Biochemist: The target is a bacterial YCII-related domain-containing protein: MPFMVLAYDGKDAEAPVRRQGARPAHFARVAPEAESGRLLIGGPLTDADGRMIGSMMVLDLPDEAAVHAWLADDPYVRQEVWKDISILPFQVAPLKYRPLSTG

The starting nanobody, numbered sequentially along its chain, is: QVQLQESGGGLVQPGGSLRLSCAASGSISGIILMGWYRQAPGKQREQVATILSGGATIYADSVKGRFTISRDNAKNTVYLQMNSLKPEDTAVYYCNALSRISPTRVTTSWGQGTQVTVSS

The two are predicted to dock like this:
């Protein structure tokens, strides 16, 4: 069952430093989640100046309690990067999506 | 807003025991889960144990069978019973809560941490 997760970083001056420090661990955690299909899509949110201010992802998990447990172990939660998190049930429209460039 | 206050840390010999407490106050009705995390010097903060509002528990492999998380709902307090302590358990232990603040939004809260030192 897909869930859309919109997670914004803290608003304090140290928030970008916390994200930078946790980012290698976060990427190492989510890479196998993408391969397994538990993470369907995800990436950083940026402001108009290109600074990272949060994350968006779609998780395919049994229920919202599984989403809570998944979030509790993410390096961005452990290192106080994400502060304000929206979780909504999500349905993928049955379309043939083009591949995205991931760089 | 949820405020978290840890207590119970200290110095203990290998093989010893400690019990950590985390008292929650403020907007506690929205708490979804509470947990214990730890950070040793030079290391990243790691999850130790988590308890969901429904009572389900999660433990790090390194502490399974030695540590027990529990909750006293009347006191809005979560405990970590730490037995068979090892030098590698030395860290600052932090309490964390994930709380629902609206039907679709959750937020995190952290305590200030309590030092646990396991040394002969």

Structural biologist: Every structure and binding outcome here is computed, not measured.

Biochemist: What does R100L do?

Structural biologist: It is predicted to impair binding severely. Arg100, in the binder's CDR3, forms a salt bridge with the target's Glu64. Leucine has no charge to offer, and no reliable binding arrangement emerges.

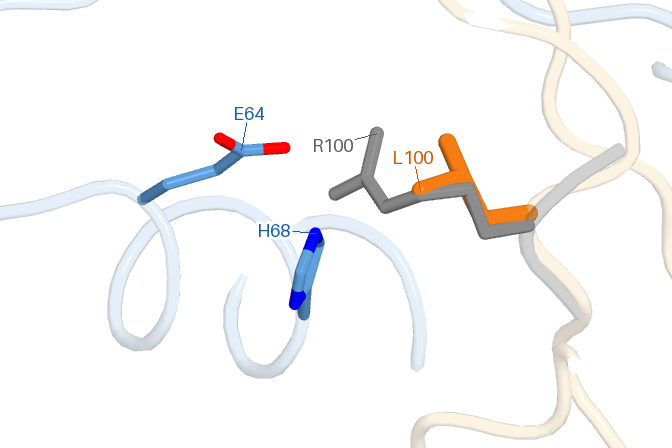
R100L on the parent's pose, with the old side chain gray, the new one orange and target Glu64 and His68 blue. Each close-up shows one of several predicted models, with close polar atoms joined by dashes; the text counts only contacts that most of the models share.

Biochemist: And I58V+R100G+T104V?

Structural biologist: A large predicted loss, again with no dependable pose. In the parent sequence, CDR2's Ile58 grazes the target's Ala69, while CDR3's Thr104 pairs backbones with its Ile87 and rests against its Leu88. Losing the salt bridge could be enough, but the edits cannot be separated.

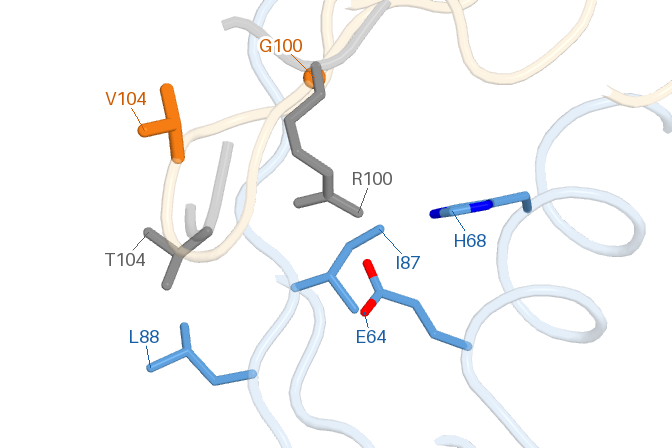
T104V and R100G on the parent's pose, with target Glu64, His68, Ile87 and Leu88.

Biochemist: What about L52F, in CDR2?

Structural biologist: It is expected to be a stronger binder and becomes the parent sequence. Leu52 only brushes the target's Ala65, whereas phenylalanine packs against its Ala69, probably covering that helix better. The binder's Thr108 also gains hydrogen bonds to the target's Trp82 and Lys83.

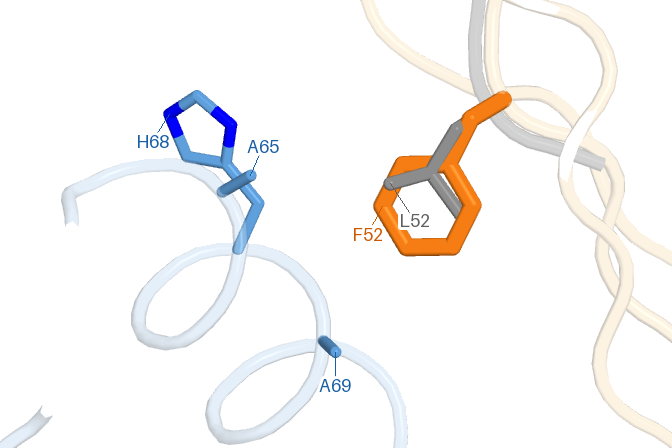
L52F with target Ala65, His68 and Ala69.

Biochemist: How does R100H fare?

Structural biologist: It is far less likely to bind, by the model. Histidine, shorter and mostly neutral, trades the salt bridge for glancing contact with the target's Glu64 and His68. The binder's Thr108 loses its new hydrogen bonds too.

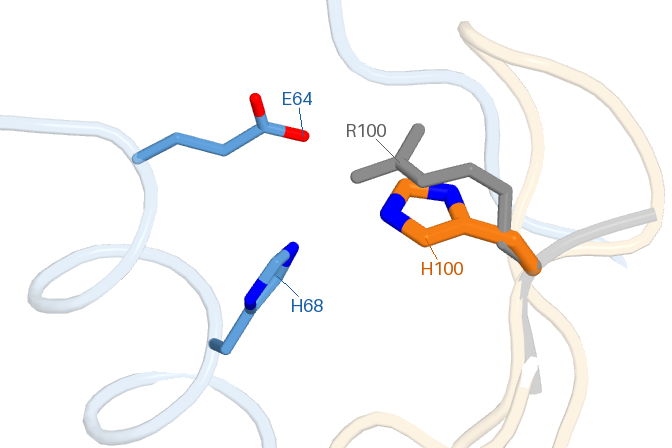
R100H with target Glu64 and His68.

Biochemist: And L98Q, in CDR3?

Structural biologist: A predicted loss. Leu98 lies against the target's His68, but glutamine hydrogen-bonds to the backbone of its Ala65, with the binder docked differently. This spot may prefer nonpolar packing.

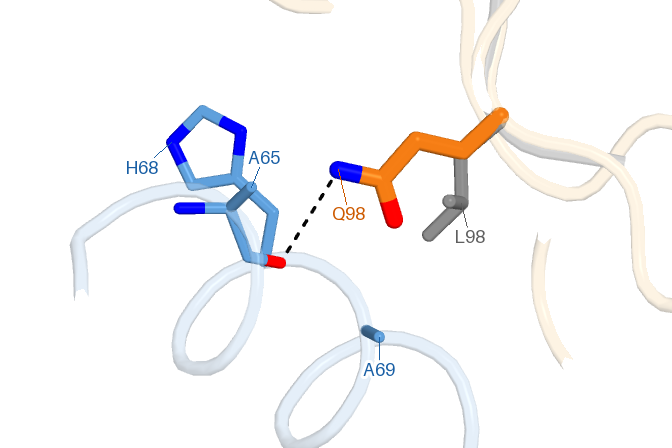
L98Q with target Ala65, His68 and Ala69, the parent overlaid on the new pose.

Biochemist: What comes of F52V+V106S?

Structural biologist: The pair is expected to be a much weaker binder, with no trustworthy pose. It removes the ring that meets the target's Ala69 and a CDR3 valine that packs against its Ile85 and Ile87. Both edits shed nonpolar surface, so either could be responsible.

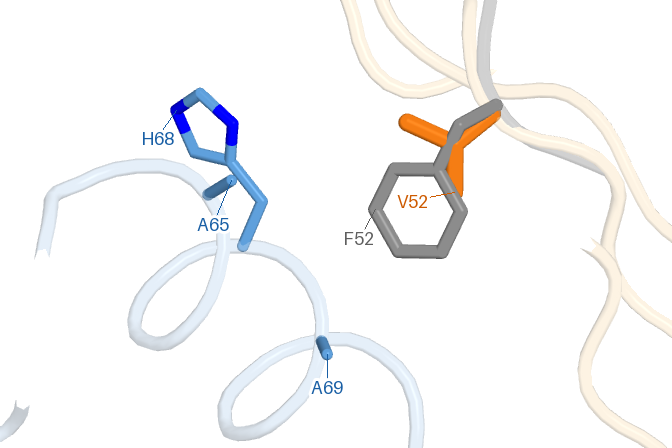
F52V on the parent's pose, with target Ala65, His68 and Ala69.

Biochemist: And R100G+T104I+V106Y?

Structural biologist: That is predicted to impair binding. The binder shifts, and Gly100 and Ile104 find no lasting partners. Tyr106 meets the target's Ala69, abandoning valine's backbone pairing with Ile85 on the target's strand.

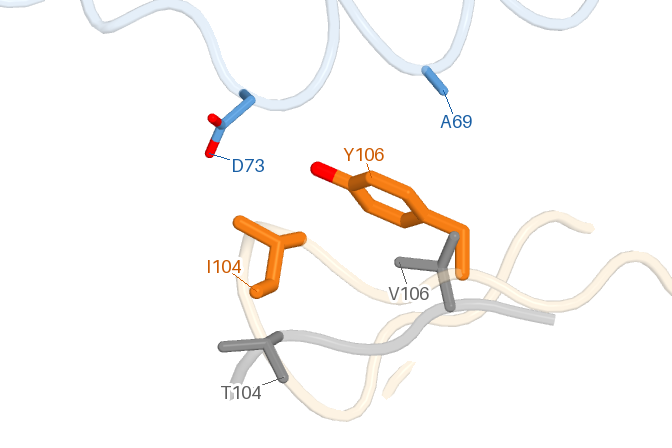
V106Y and T104I with target Ala69 and Asp73, the parent overlaid on the new pose.

Biochemist: What does I32D+T108V give?

Structural biologist: A large predicted loss. Asp32, in CDR1, still contacts the target's His68, but puts a charge where isoleucine was. Val108 keeps only the backbone pairing with the target's Lys83, and the binder's Thr107 loses its bond to that residue. Neither edit is isolated.

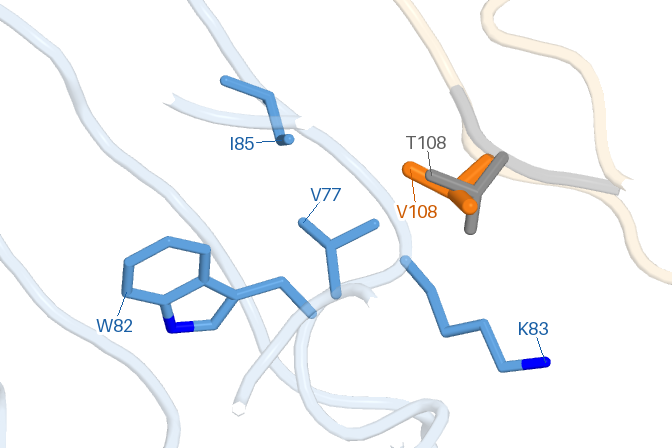
T108V with target Val77, Trp82, Lys83 and Ile85.

Biochemist: And T108K?

Structural biologist: By the model, it is much less likely to bind. Threonine's bonds to the target's Trp82 and Lys83 vanish, and lysine just skims its Ala65 in another pose. A long, charged side chain probably fits poorly beside that strand.

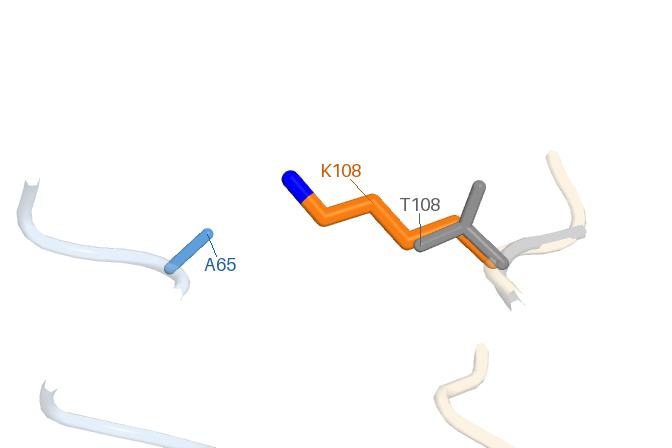
T108K with target Ala65, the parent overlaid on the new pose.

Biochemist: How about R100Y+R105Q+V106Y?

Structural biologist: Predicted binding is about unchanged, and the parent sequence stays. The binder gives up salt bridges to the target's Glu64 and Asp84 and docks differently. Tyr100 hydrogen-bonds to the target's Asp73 and Arg78, Tyr106 packs on its Ala69, and Gln105 has no steady partner. The new contacts may offset the lost ones.

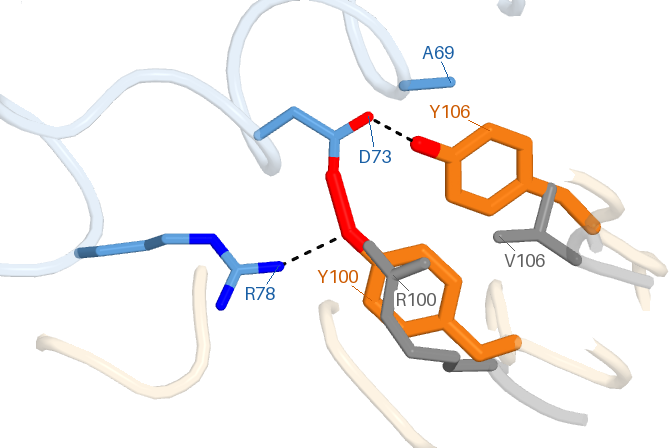
V106Y and R100Y with target Ala69, Asp73 and Arg78, the parent overlaid on the new pose.

Biochemist: What does I32A do?

Structural biologist: It is expected to be a weaker binder. Alanine still touches the target's His68, presumably covering less of it, and the binder's Thr108 loses a hydrogen bond to the target's Lys83.

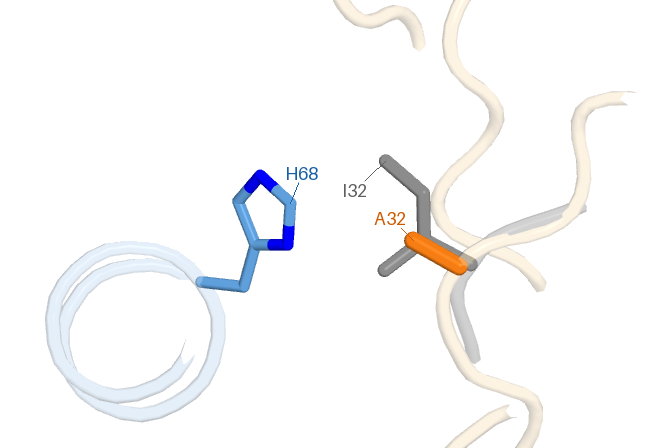
I32A with target His68.

Biochemist: And I32A+T108S?

Structural biologist: The predicted loss is large, and no convincing pose remains. Since I32A alone costs less, serine appears to add harm. It retains threonine's hydroxyl but lacks its methyl, suggesting that bulk or branching matters beside the target's Trp82 and Lys83.

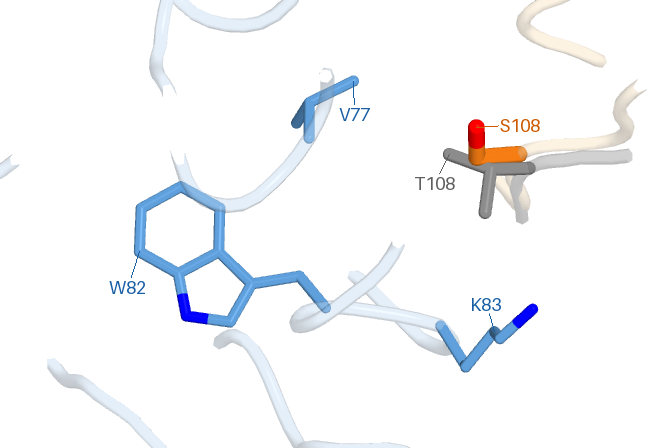
T108S with target Val77, Trp82 and Lys83.

Biochemist: What about L98Y?

Structural biologist: It is predicted to impair binding sharply. Tyrosine packs on the target's His68 as leucine does, but the binder's Thr108 loses its bonds to the target's strand. As with glutamine, a polar group may be unwelcome here.

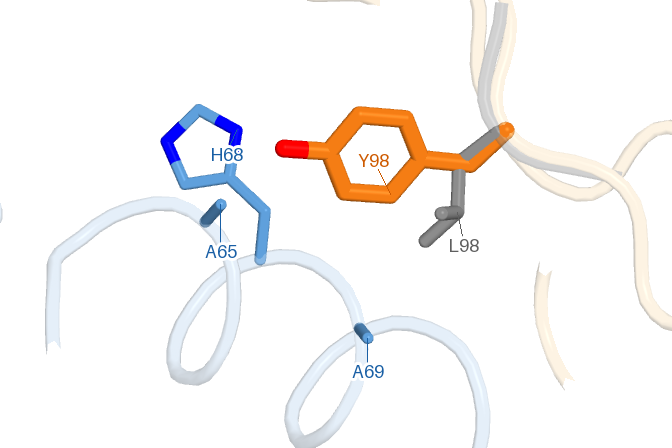
L98Y with target Ala65, His68 and Ala69, the parent overlaid on the new pose.

Biochemist: And F52W?

Structural biologist: A much weaker binder is expected. Both rings pack against the target's Ala69, so the contacts do not explain it. Tryptophan may simply be too large.

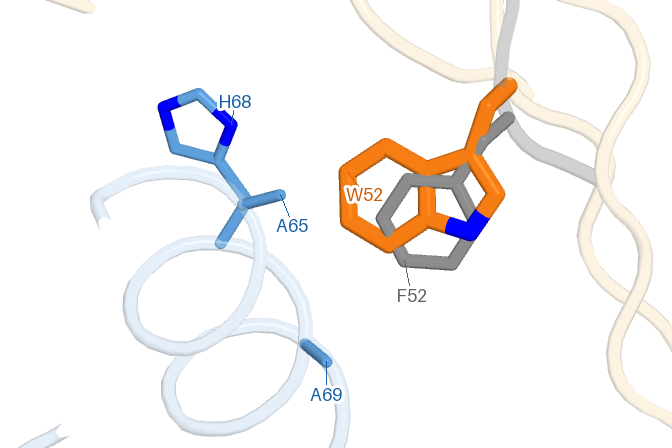
F52W with target Ala65, His68 and Ala69.

Biochemist: How does I32F compare?

Structural biologist: It is about as likely to bind, by the model, and is not kept. The binder repositions, with phenylalanine against the target's Ala69 and Ala72 instead of its His68.

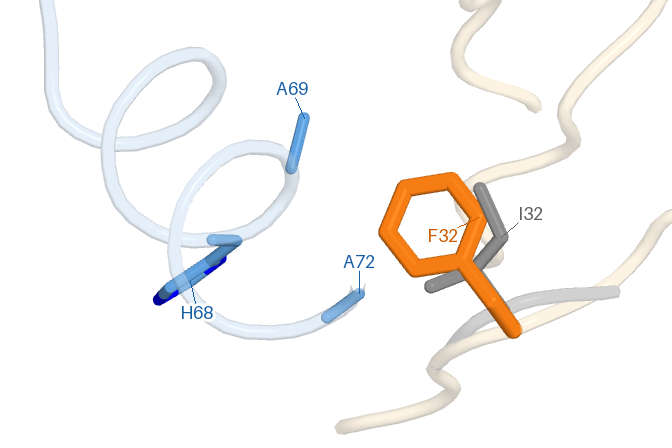
I32F with target His68, Ala69 and Ala72, the parent overlaid on the new pose.

Biochemist: And V106F?

Structural biologist: A predicted loss. Like tyrosine, phenylalanine leaves the target's Ile85 for its Ala69 in a changed pose, suggesting that a ring here fits the strand pairing poorly.

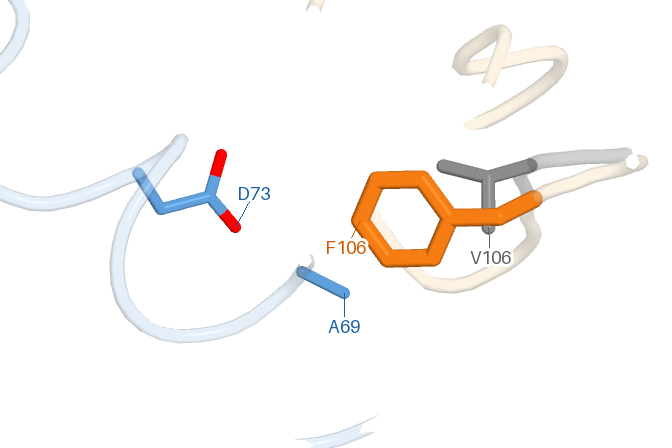
V106F with target Ala69 and Asp73, the parent overlaid on the new pose.

Biochemist: What does T107I do?

Structural biologist: It is predicted to improve binding and joins the parent sequence. Threonine's hydrogen bonds to the target's Lys83 and Asp84 give way to packing against Asp84, and the binder's Thr108 loses one bond. The contacts do not clearly explain the gain, though isoleucine suits an extended backbone.

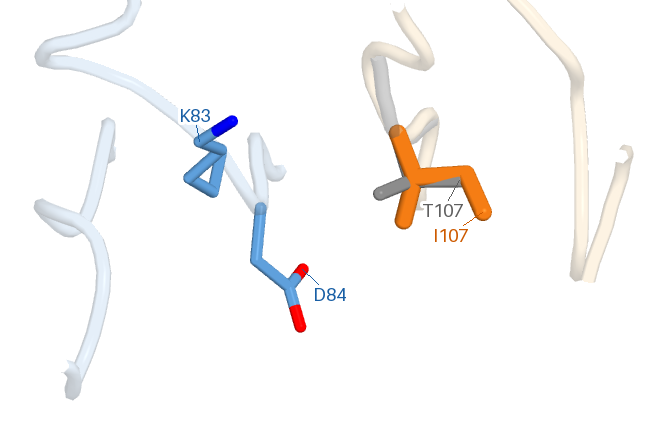
T107I with target Lys83 and Asp84.

Biochemist: And L98F+V106I?

Structural biologist: A large predicted gain, so both are carried forward. Phe98 extends leucine's contact with the target's His68 to its Leu71, Ala72 and Val77, without tyrosine's hydroxyl. Ile106 preserves the pairing and packing with the target's Ile85. The binder's Trp110 also reaches Val77, while its Arg105 leaves the target's Ser86. Broader nonpolar packing is a plausible cause, though neither edit can be credited alone.

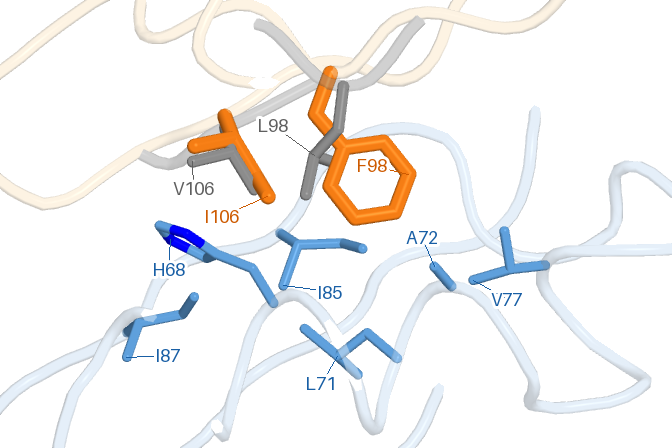
V106I and L98F with target His68, Leu71, Ala72, Val77, Ile85 and Ile87.

Biochemist: What about I28T+I101V+T108I?

Structural biologist: This is expected to be a stronger binder, and all three are kept. Positions 28 in CDR1 and 101 in CDR3 make no steady target contact before or after. Ile108 gives up the bond to the target's Trp82, keeps the backbone pairing with its Lys83, and packs on its Val77 and Ile85. That packing may explain the gain, but the trial does not isolate it.

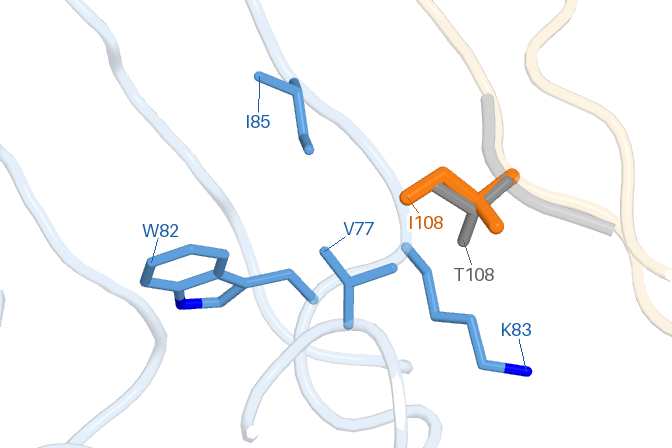
T108I with target Val77, Trp82, Lys83 and Ile85.

Biochemist: Which design is best overall?

Structural biologist: That one, carrying I28T+L52F+L98F+I101V+V106I+T107I+T108I. It has a confidently modelled interface and is expected to be a far stronger binder than the start.

Its sequence is: QVQLQESGGGLVQPGGSLRLSCAASGSTSGIILMGWYRQAPGKQREQVATIFSGGATIYADSVKGRFTISRDNAKNTVYLQMNSLKPEDTAVYYCNAFSRVSPTRIIISWGQGTQVTVSS

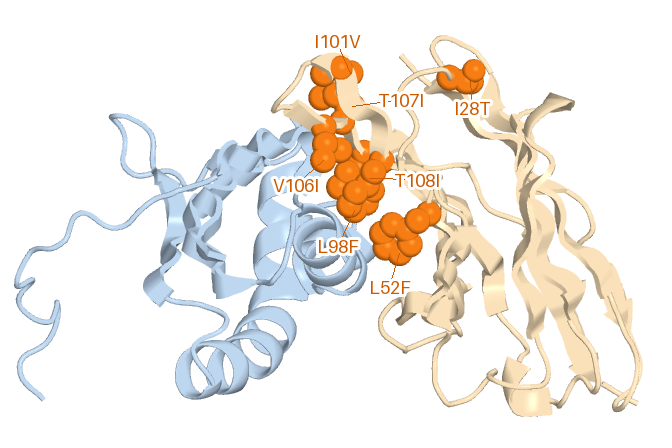
The final complex, with the target pale blue, the binder pale orange and side chains changed from the start as orange spheres.

Biochemist: So what does this target want from a binder?

Structural biologist: The predictions favor a CDR3 that pairs backbones with the target's strand, binder positions 104, 106 and 108 meeting Ile87, Ile85 and Lys83. Isoleucine suits 106 through 108. Against the target's helices, they favor phenylalanine at 52 and 98, covering Ala69, Leu71, Ala72 and Val77, and a sizeable nonpolar residue at 32 beside His68.

The binder's Arg100 supplies a salt bridge to the target's Glu64, as Arg105 does to Asp84, though Arg105 is never changed alone. Framework Tyr37, Gln44, Arg45, Gln47 and Trp110, all left unedited, hold the target's Ala72, Asp73 and Val77 through Glu80.

In this pose, the predictions argue against replacing the binder's Arg100, and against tryptophan at 52, polar groups at 98, alanine at 32, rings at 106, and lysine or probably serine at 108.